# Point mutations in a minibinder against a DUF2087 domain-containing protein

The target is a DUF2087 domain-containing protein.

Target sequence: MSTFSRRETIPLAIDDLSGFARALRASLDAPPSHQQMLGLIARAAGYRNYQQLRAQAEPKPKADPKQVARALRHFDEHGRLLRFPGRTAMQALCLASIWARIPPRQVFNEREISARIDLHCAFRDAAQIRRSMVENRMLTRTCDGARYSRIEHRPSPEALALIAALQKL

Starting binder sequence: SEEYYDYIEFQDDDGFIFYLIPGASEEAFKSPYIRKNAKKIIKALEKLAEKTKNPEVKKSYEDDIKILES

Predicted starting complex, target first:
Amino acid sequence: MSTFSRRETIPLAIDDLSGFARALRASLDAPPSHQQMLGLIARAAGYRNYQQLRAQAEPKPKADPKQVARALRHFDEHGRLLRFPGRTAMQALCLASIWARIPPRQVFNEREISARIDLHCAFRDAAQIRRSMVENRMLTRTCDGARYSRIEHRPSPEALALIAALQKL
Amino acid sequence: SEEYYDYIEFQDDDGFIFYLIPGASEEAFKSPYIRKNAKKIIKALEKLAEKTKNPEVKKSYEDDIKILES
């Protein structure tokens, strides 16, 4: 560490991005087009482009309570997976509860990841769950099969609701 | 009442993006990688705790902060 300086941050909330872009353009000599300005704002805010920013501004969908209730039936009173469901959508939802408990950016060998999966299952078949997590793109595996890591993804609203329900047990 | 949790999307200094669900696992929050990033994660948890009106959810965020500070 060589030099350290502190800066005060001033948060800014923009209620109408198109209006903000129009105001910026109006204050410039020879401004970029409206679409170019929106792209500049999005990249300055840390997004890849305006389309990504717009997609994140959409209202978050709410969890389907029927799907959450169905998933909960596969767990025991201690929040462990009691049985693996047959339907693909239900499998993915149940696997999300195990995924959430695996540390990010940590490399596991097969024994280590299987032992961690076993902590959250009431049955003795971590291999089935491990394989299903790879198939569902929740775990990655190296070509030699020696190393596993958690694949990062945004949890669904149903997964968040399921995990919250399991915590209350 | 509202019984859902939000998640944290976090980017470390190397540009790696990861997701945490508060309250999901004490063991994940004790990992060396998570503890290395604790200051930024605590800030995110504090914002979530200020935003939520559900006291059980708020307590879960506050408990995770305590784990990271220990």

Nothing here rests on binding measurements: every structure and every effect is a prediction.

## The second strand and its surroundings

The first design carries L20Y, in the binder's second strand, and is predicted to bind about as well as the starting sequence, which remains the template. Leu20 rests against the target's Pro104, whereas tyrosine finds no lasting partner. Binder Tyr19 also loses target Pro155, while binder Ile21 reaches target Trp99, so the changes may offset each other.

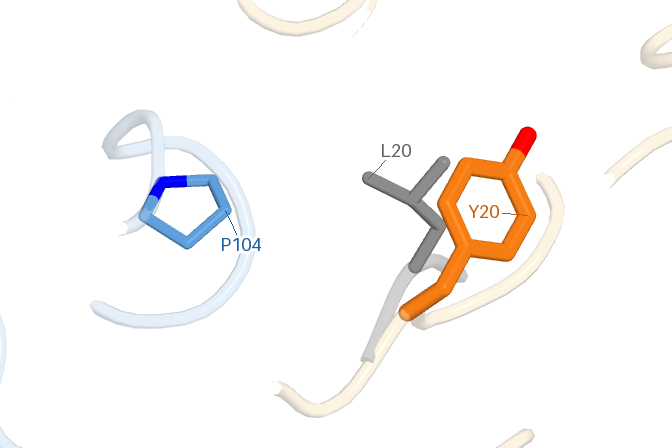
L20Y beside target Pro104, with the old side chain in gray, the new one in orange and target residues in blue. Dashes in these pictures mark polar contacts in a single prediction; the discussion ignores those that don't recur across predictions.

Combining F16Y and F18Y in that strand with E27Y in the first helix gives a design predicted to bind worse. Both strand tyrosines keep the phenylalanines' contacts, Tyr18 adds target Arg105, and position 27 trades a faint contact with target Arg116 for one with His120. However, binder Ala24 and Ser25 lose target Arg101, and Tyr19 loses target Pro155. No single mutation can be blamed.

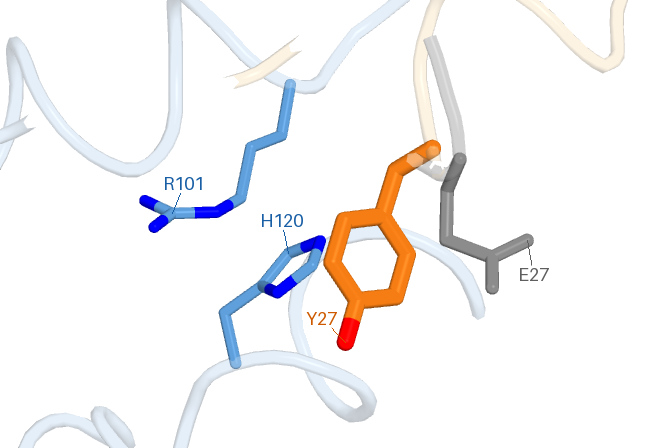
E27Y near target Arg101 and His120, with the old binder laid onto the new pose.

## The first strand and the loop before the first helix

With E9M, the binder is predicted to bind far worse. Glu9, in the first strand, forms a salt bridge with target Arg154 that neutral methionine cannot make. This may contribute, but the mutant cannot be placed reliably on the target, so the cause is uncertain.

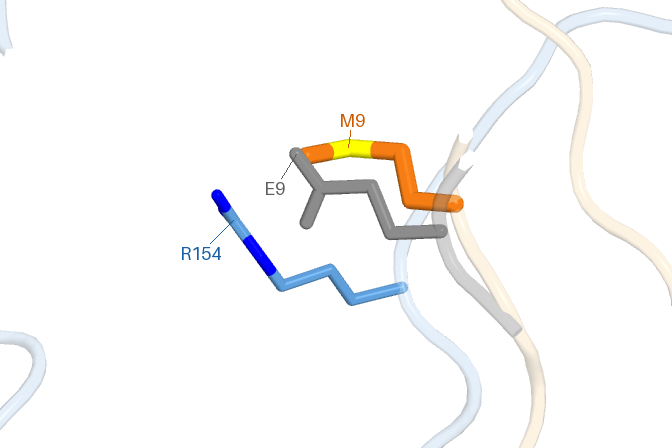
E9M near target Arg154, with the mutant laid onto the earlier design's pose.

The loop mutation S25G is predicted to bind better and becomes the template. Ser25's contact with target Arg101 disappears, as does the backbone hydrogen bond from binder Ala24 to that arginine, while binder Ile21 gains target Trp99. Glycine's flexibility may let the loop settle differently against this nonpolar surface.

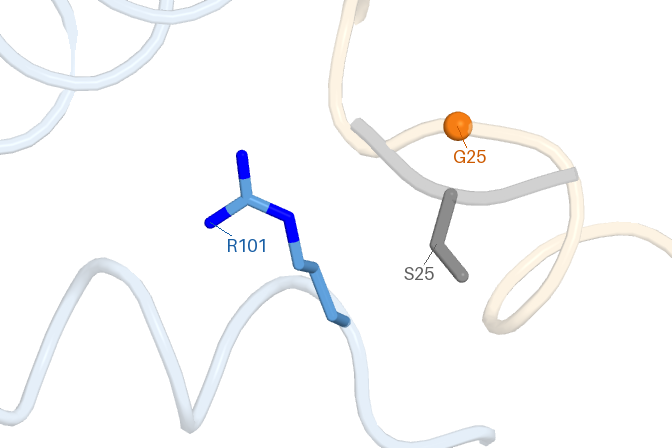
S25G beside target Arg101.

## The N-terminal loop and the strand edge

A design with Y4R, Y19N and A24S is predicted to bind worse than the template. In the N-terminal loop, arginine gives up Tyr4's hydrogen bond and side-chain contact with target Lys60. In the second strand, Asn19 keeps the backbone hydrogen bonds to target Arg150 and Glu152 and bonds to the His153 backbone, but lacks the ring that lay along target residues Glu152 to Pro155. Ser24 adds a hydrogen bond to the backbone of target Ala100. The new polar contacts apparently do not repay the lost aromatic ones.

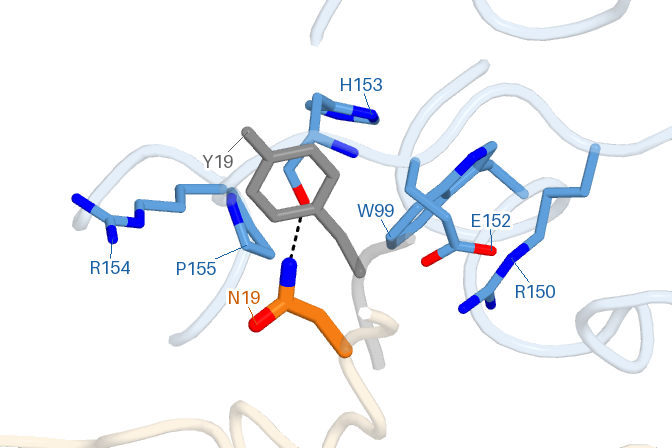
Y19N against target Arg150 and the stretch from Glu152 to Pro155.

Y7R, Y19N and L20I together are predicted to bind far worse. In the template, Tyr7 hydrogen-bonds to target Arg154 and lies against Arg154, Pro155 and Leu160, Tyr19 covers the adjoining stretch, and Leu20 meets target Pro104. Removing both rings from one patch is a plausible cause, although the mutant yields no trustworthy complex and the three effects cannot be separated.

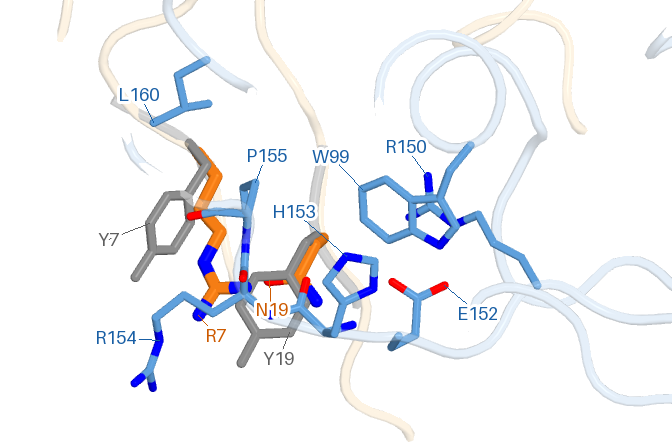
Y19N and Y7R around target Arg154, Pro155 and Leu160, with the mutant laid onto the earlier design's pose.

F16E, in the second strand, is also predicted to bind worse. Phe16 contacts target Arg105 and Glu152; glutamate retains only Arg105, without forming a salt bridge, and binder Tyr33 loses target Pro104. An extra negative charge may be unwelcome near target Glu152, especially as binder Asp12 and Asp14 already pair with Arg105 in the starting design.

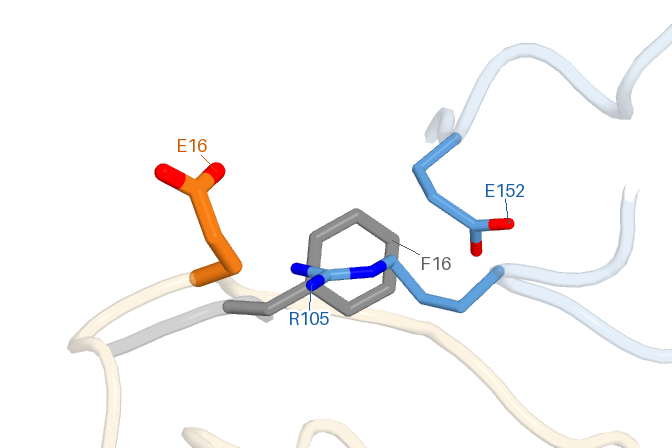
F16E beside target Arg105 and Glu152.

Predicted binding is essentially unchanged by Y4W, and the template stays. Tryptophan still lies against target Lys60 but drops the tyrosine's hydrogen bond, suggesting that this bond matters little. New contacts from binder Asp6 to target Lys60 and from binder Gln11 to target Arg48 bring no net benefit.

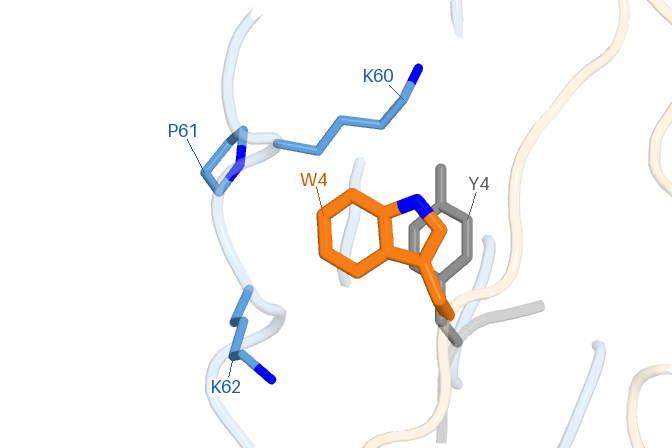
Y4W near target Lys60, Pro61 and Lys62.

## The first two helices

A28L, in the first helix, is predicted to bind better and joins S25G in the template. Alanine contacts only target Arg101, while leucine extends to Pro103 as well. Covering the nonpolar proline ring probably accounts for the gain, which comes even though binder Ile21 loses target Trp99 and binder Ala24 loses target Ala100.

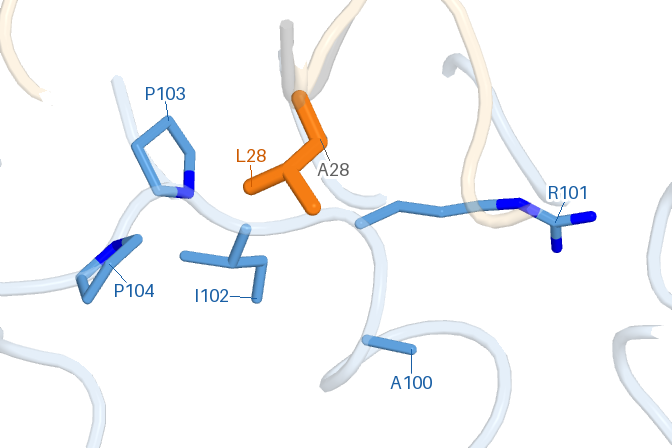
A28L against the target segment from Ala100 to Pro104.

The design with Y33N, in the second helix, is predicted to bind no better or worse and is not retained. Tyr33 rests on target Pro104 and Arg105, which the shorter asparagine only brushes. The ring appears dispensable, perhaps because other binder residues also cover this loop.

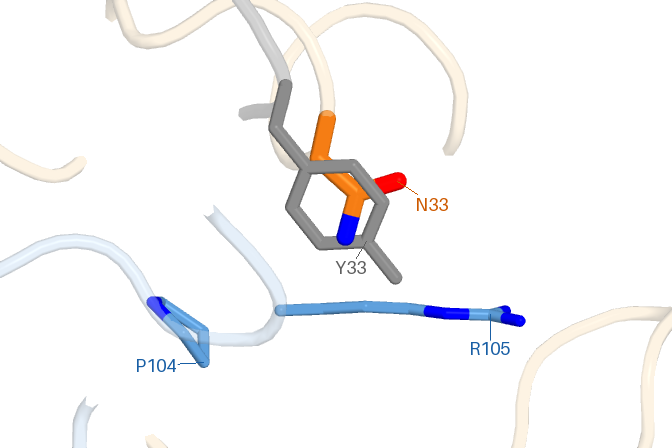
Y33N beside target Pro104 and Arg105.

Further along that helix, K47T likewise leaves predicted binding about level, so Lys47 stays. Neither side chain has a persistent target contact, consistent with a position outside the interface.

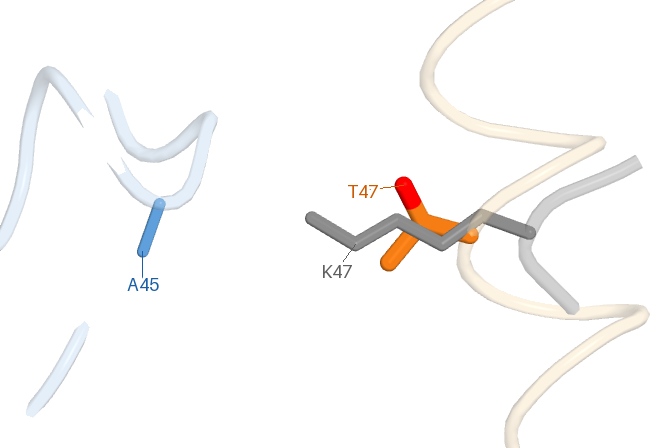
K47T with target Ala45.

## The second strand and the flanking loops and helices

The combination of Y4Q, F16M and I17T is predicted to bind better, and all three enter the template. Each new residue touches the target only lightly. Gln4 grazes target Lys60 to Lys62, where tyrosine lay against Lys60. Met16 skims Arg105, where phenylalanine covered Arg105 and Glu152, and Thr17 keeps just the faint Glu152 contact of isoleucine.

The gains occur elsewhere: binder Phe18 reaches target Arg105, and Ile21 adds target Trp99 and Ala159. A closer fit around Ile21 may explain the result, but no individual mutation can be credited. Binder Leu28 loses target Arg101, and Glu9 loses its salt bridges to target Arg48 and Arg154. The missing Arg154 bridge is therefore unlikely to be the whole explanation for E9M.

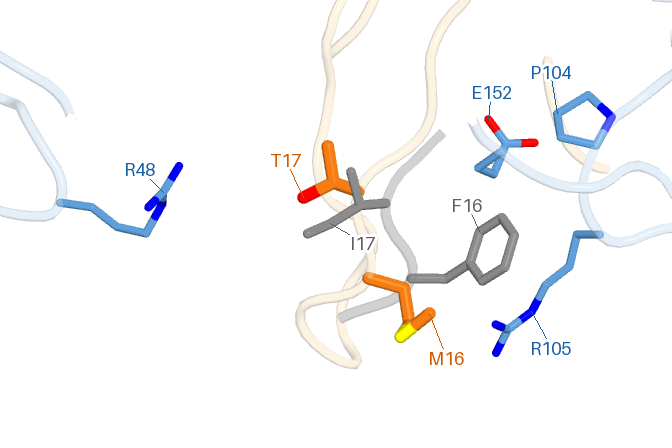
F16M and I17T near target Arg48, Pro104, Arg105 and Glu152.

Three conservative mutations, Y19F, E27D and E56D, together give a design predicted to bind worse. Phe19 preserves the tyrosine's contacts. The shorter aspartates, however, lose the salt bridges from Glu27 to target Arg116 and from Glu56, in the third helix, to target Lys168. Binder Ile21 also loses target Trp99 and Ala159, although Glu9 regains Arg154. Insufficient reach of the acidic side chains is a reasonable inference, though it is not tested alone.

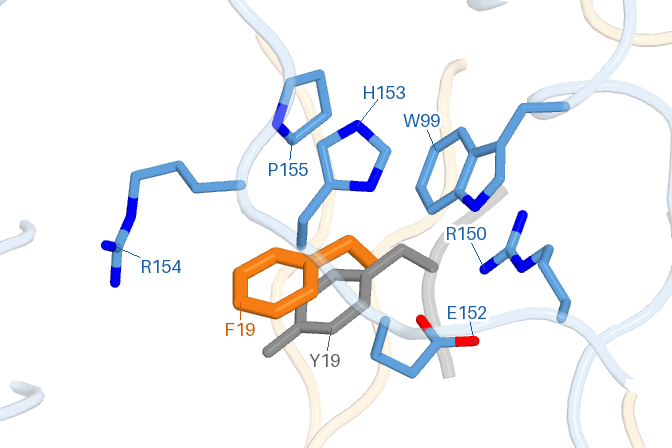
Y19F against target Arg150 and the stretch from Glu152 to Pro155.

Y5S makes little difference to predicted binding and is not carried forward. This N-terminal tyrosine contacts target Ala164, whereas serine only grazes Leu160. Binder Glu2 and Glu3 lose their salt bridges to target Lys62 and Lys168, while Gln4 gains hydrogen bonds to the backbone of target Ala63 and Pro157. The terminus seems able to adopt comparable alternative arrangements.

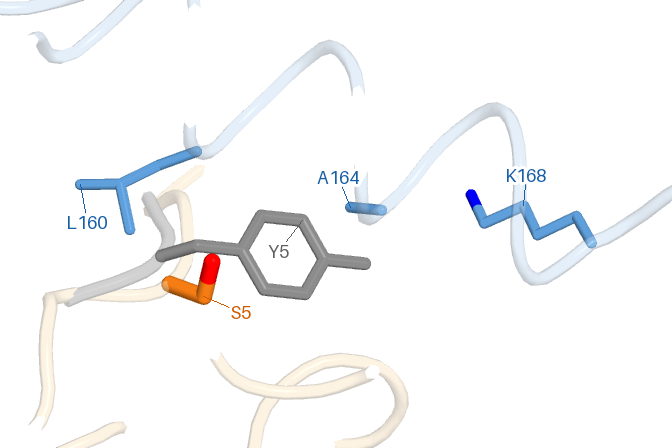
Y5S near target Leu160, Ala164 and Lys168.

## Around the target's Arg154, Pro155 and Leu160

The Y19R design is predicted to bind far worse. Tyr19 supplies both backbone hydrogen bonds and a flat surface against target Glu152 to Pro155, and with arginine no dependable bound position emerges. Loss of the ring, shared with Y19N, may be compounded by positive charge near target Arg150 and Arg154.

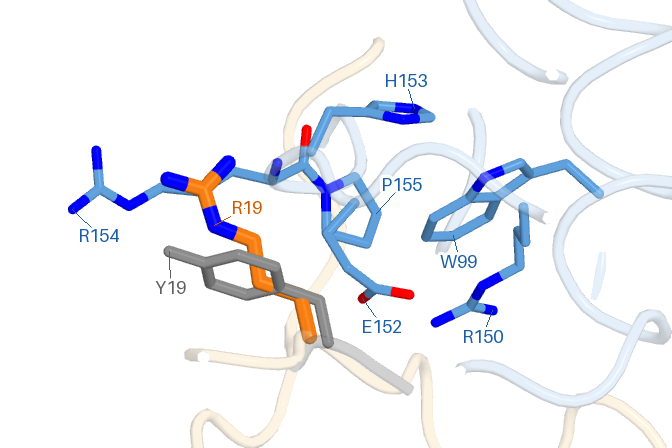
Y19R near target Arg150 and Glu152 to Pro155, with the mutant laid onto the earlier design's pose.

Much worse binding is also predicted for P22R, in the loop after the second strand. Pro22 only brushes target Leu160 and Ile163, and arginine makes no stable contact. Binder Ala24 regains target Ala100, but Glu2, Glu3 and Asp6 lose their salt bridges to target Lys62, Lys168 and Lys60, respectively. The local contacts do not explain so large an effect; proline's rigidity may help shape the loop.

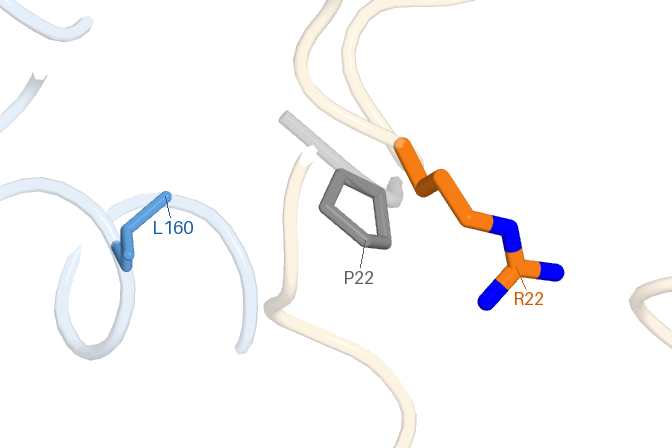
P22R beside target Leu160.

On its own, Y7R is predicted to bind far worse. Arginine still lies against target Arg154 and Pro155, but loses Leu160 and replaces the hydrogen bond to Arg154 with a close approach of like charges. Binder Tyr19 also loses side-chain contact with target Glu152, Ile21 loses Trp99, and Glu27 loses its bridge to Arg116. Repulsion and poorer nonpolar coverage probably both contribute, and this mutation could account for much of the earlier loss with Y19N and L20I.

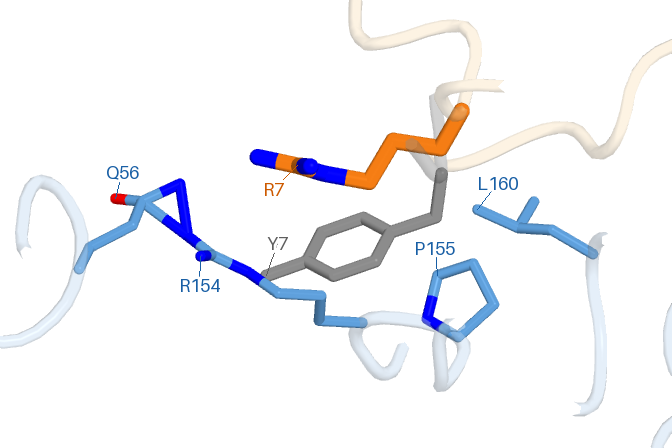
Y7R near target Arg154, Pro155 and Leu160.

## The resulting interface

The best design carries Y4Q, F16M, I17T, S25G and A28L. It is predicted to bind far better than the starting sequence, and its interface is modelled with confidence.

Final binder sequence: SEEQYDYIEFQDDDGMTFYLIPGAGEELFKSPYIRKNAKKIIKALEKLAEKTKNPEVKKSYEDDIKILES

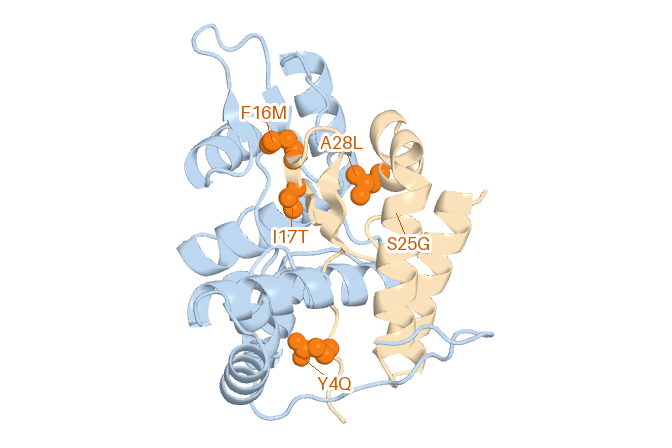
The final complex, with the target in pale blue, the binder in pale orange and side chains that differ from the start as orange spheres.

The predictions favor aromatic rings at binder positions 7 and 19, covering the target's Glu152 to Pro155 stretch and Leu160, with the backbone of residue 19 bonded to target Arg150 and Glu152. Binder Ile21, never mutated, supplies a nonpolar side chain among target Trp99, Ala100, Pro155, Ala159, Leu160 and Ile163. Proline at 22 and glycine at 25 suit the adjoining loop, and leucine at 28 suits target Pro103.

Around this core, the models pair acidic binder residues with the target's basic ones: Asp12 and Asp14 with Arg105, Glu27 with Arg116, Glu3 and Glu56 with Lys168, and Glu2 and Asp6 with Lys62 and Lys60. Glutamate appears preferable to aspartate at 27 and 56, and to methionine at 9. Binder positions 4, 5, 20, 33 and 47 tolerate at least some change. The predictions most strongly disfavor arginine at 7, 19 or 22 and methionine at 9, and also argue against glutamate at 16.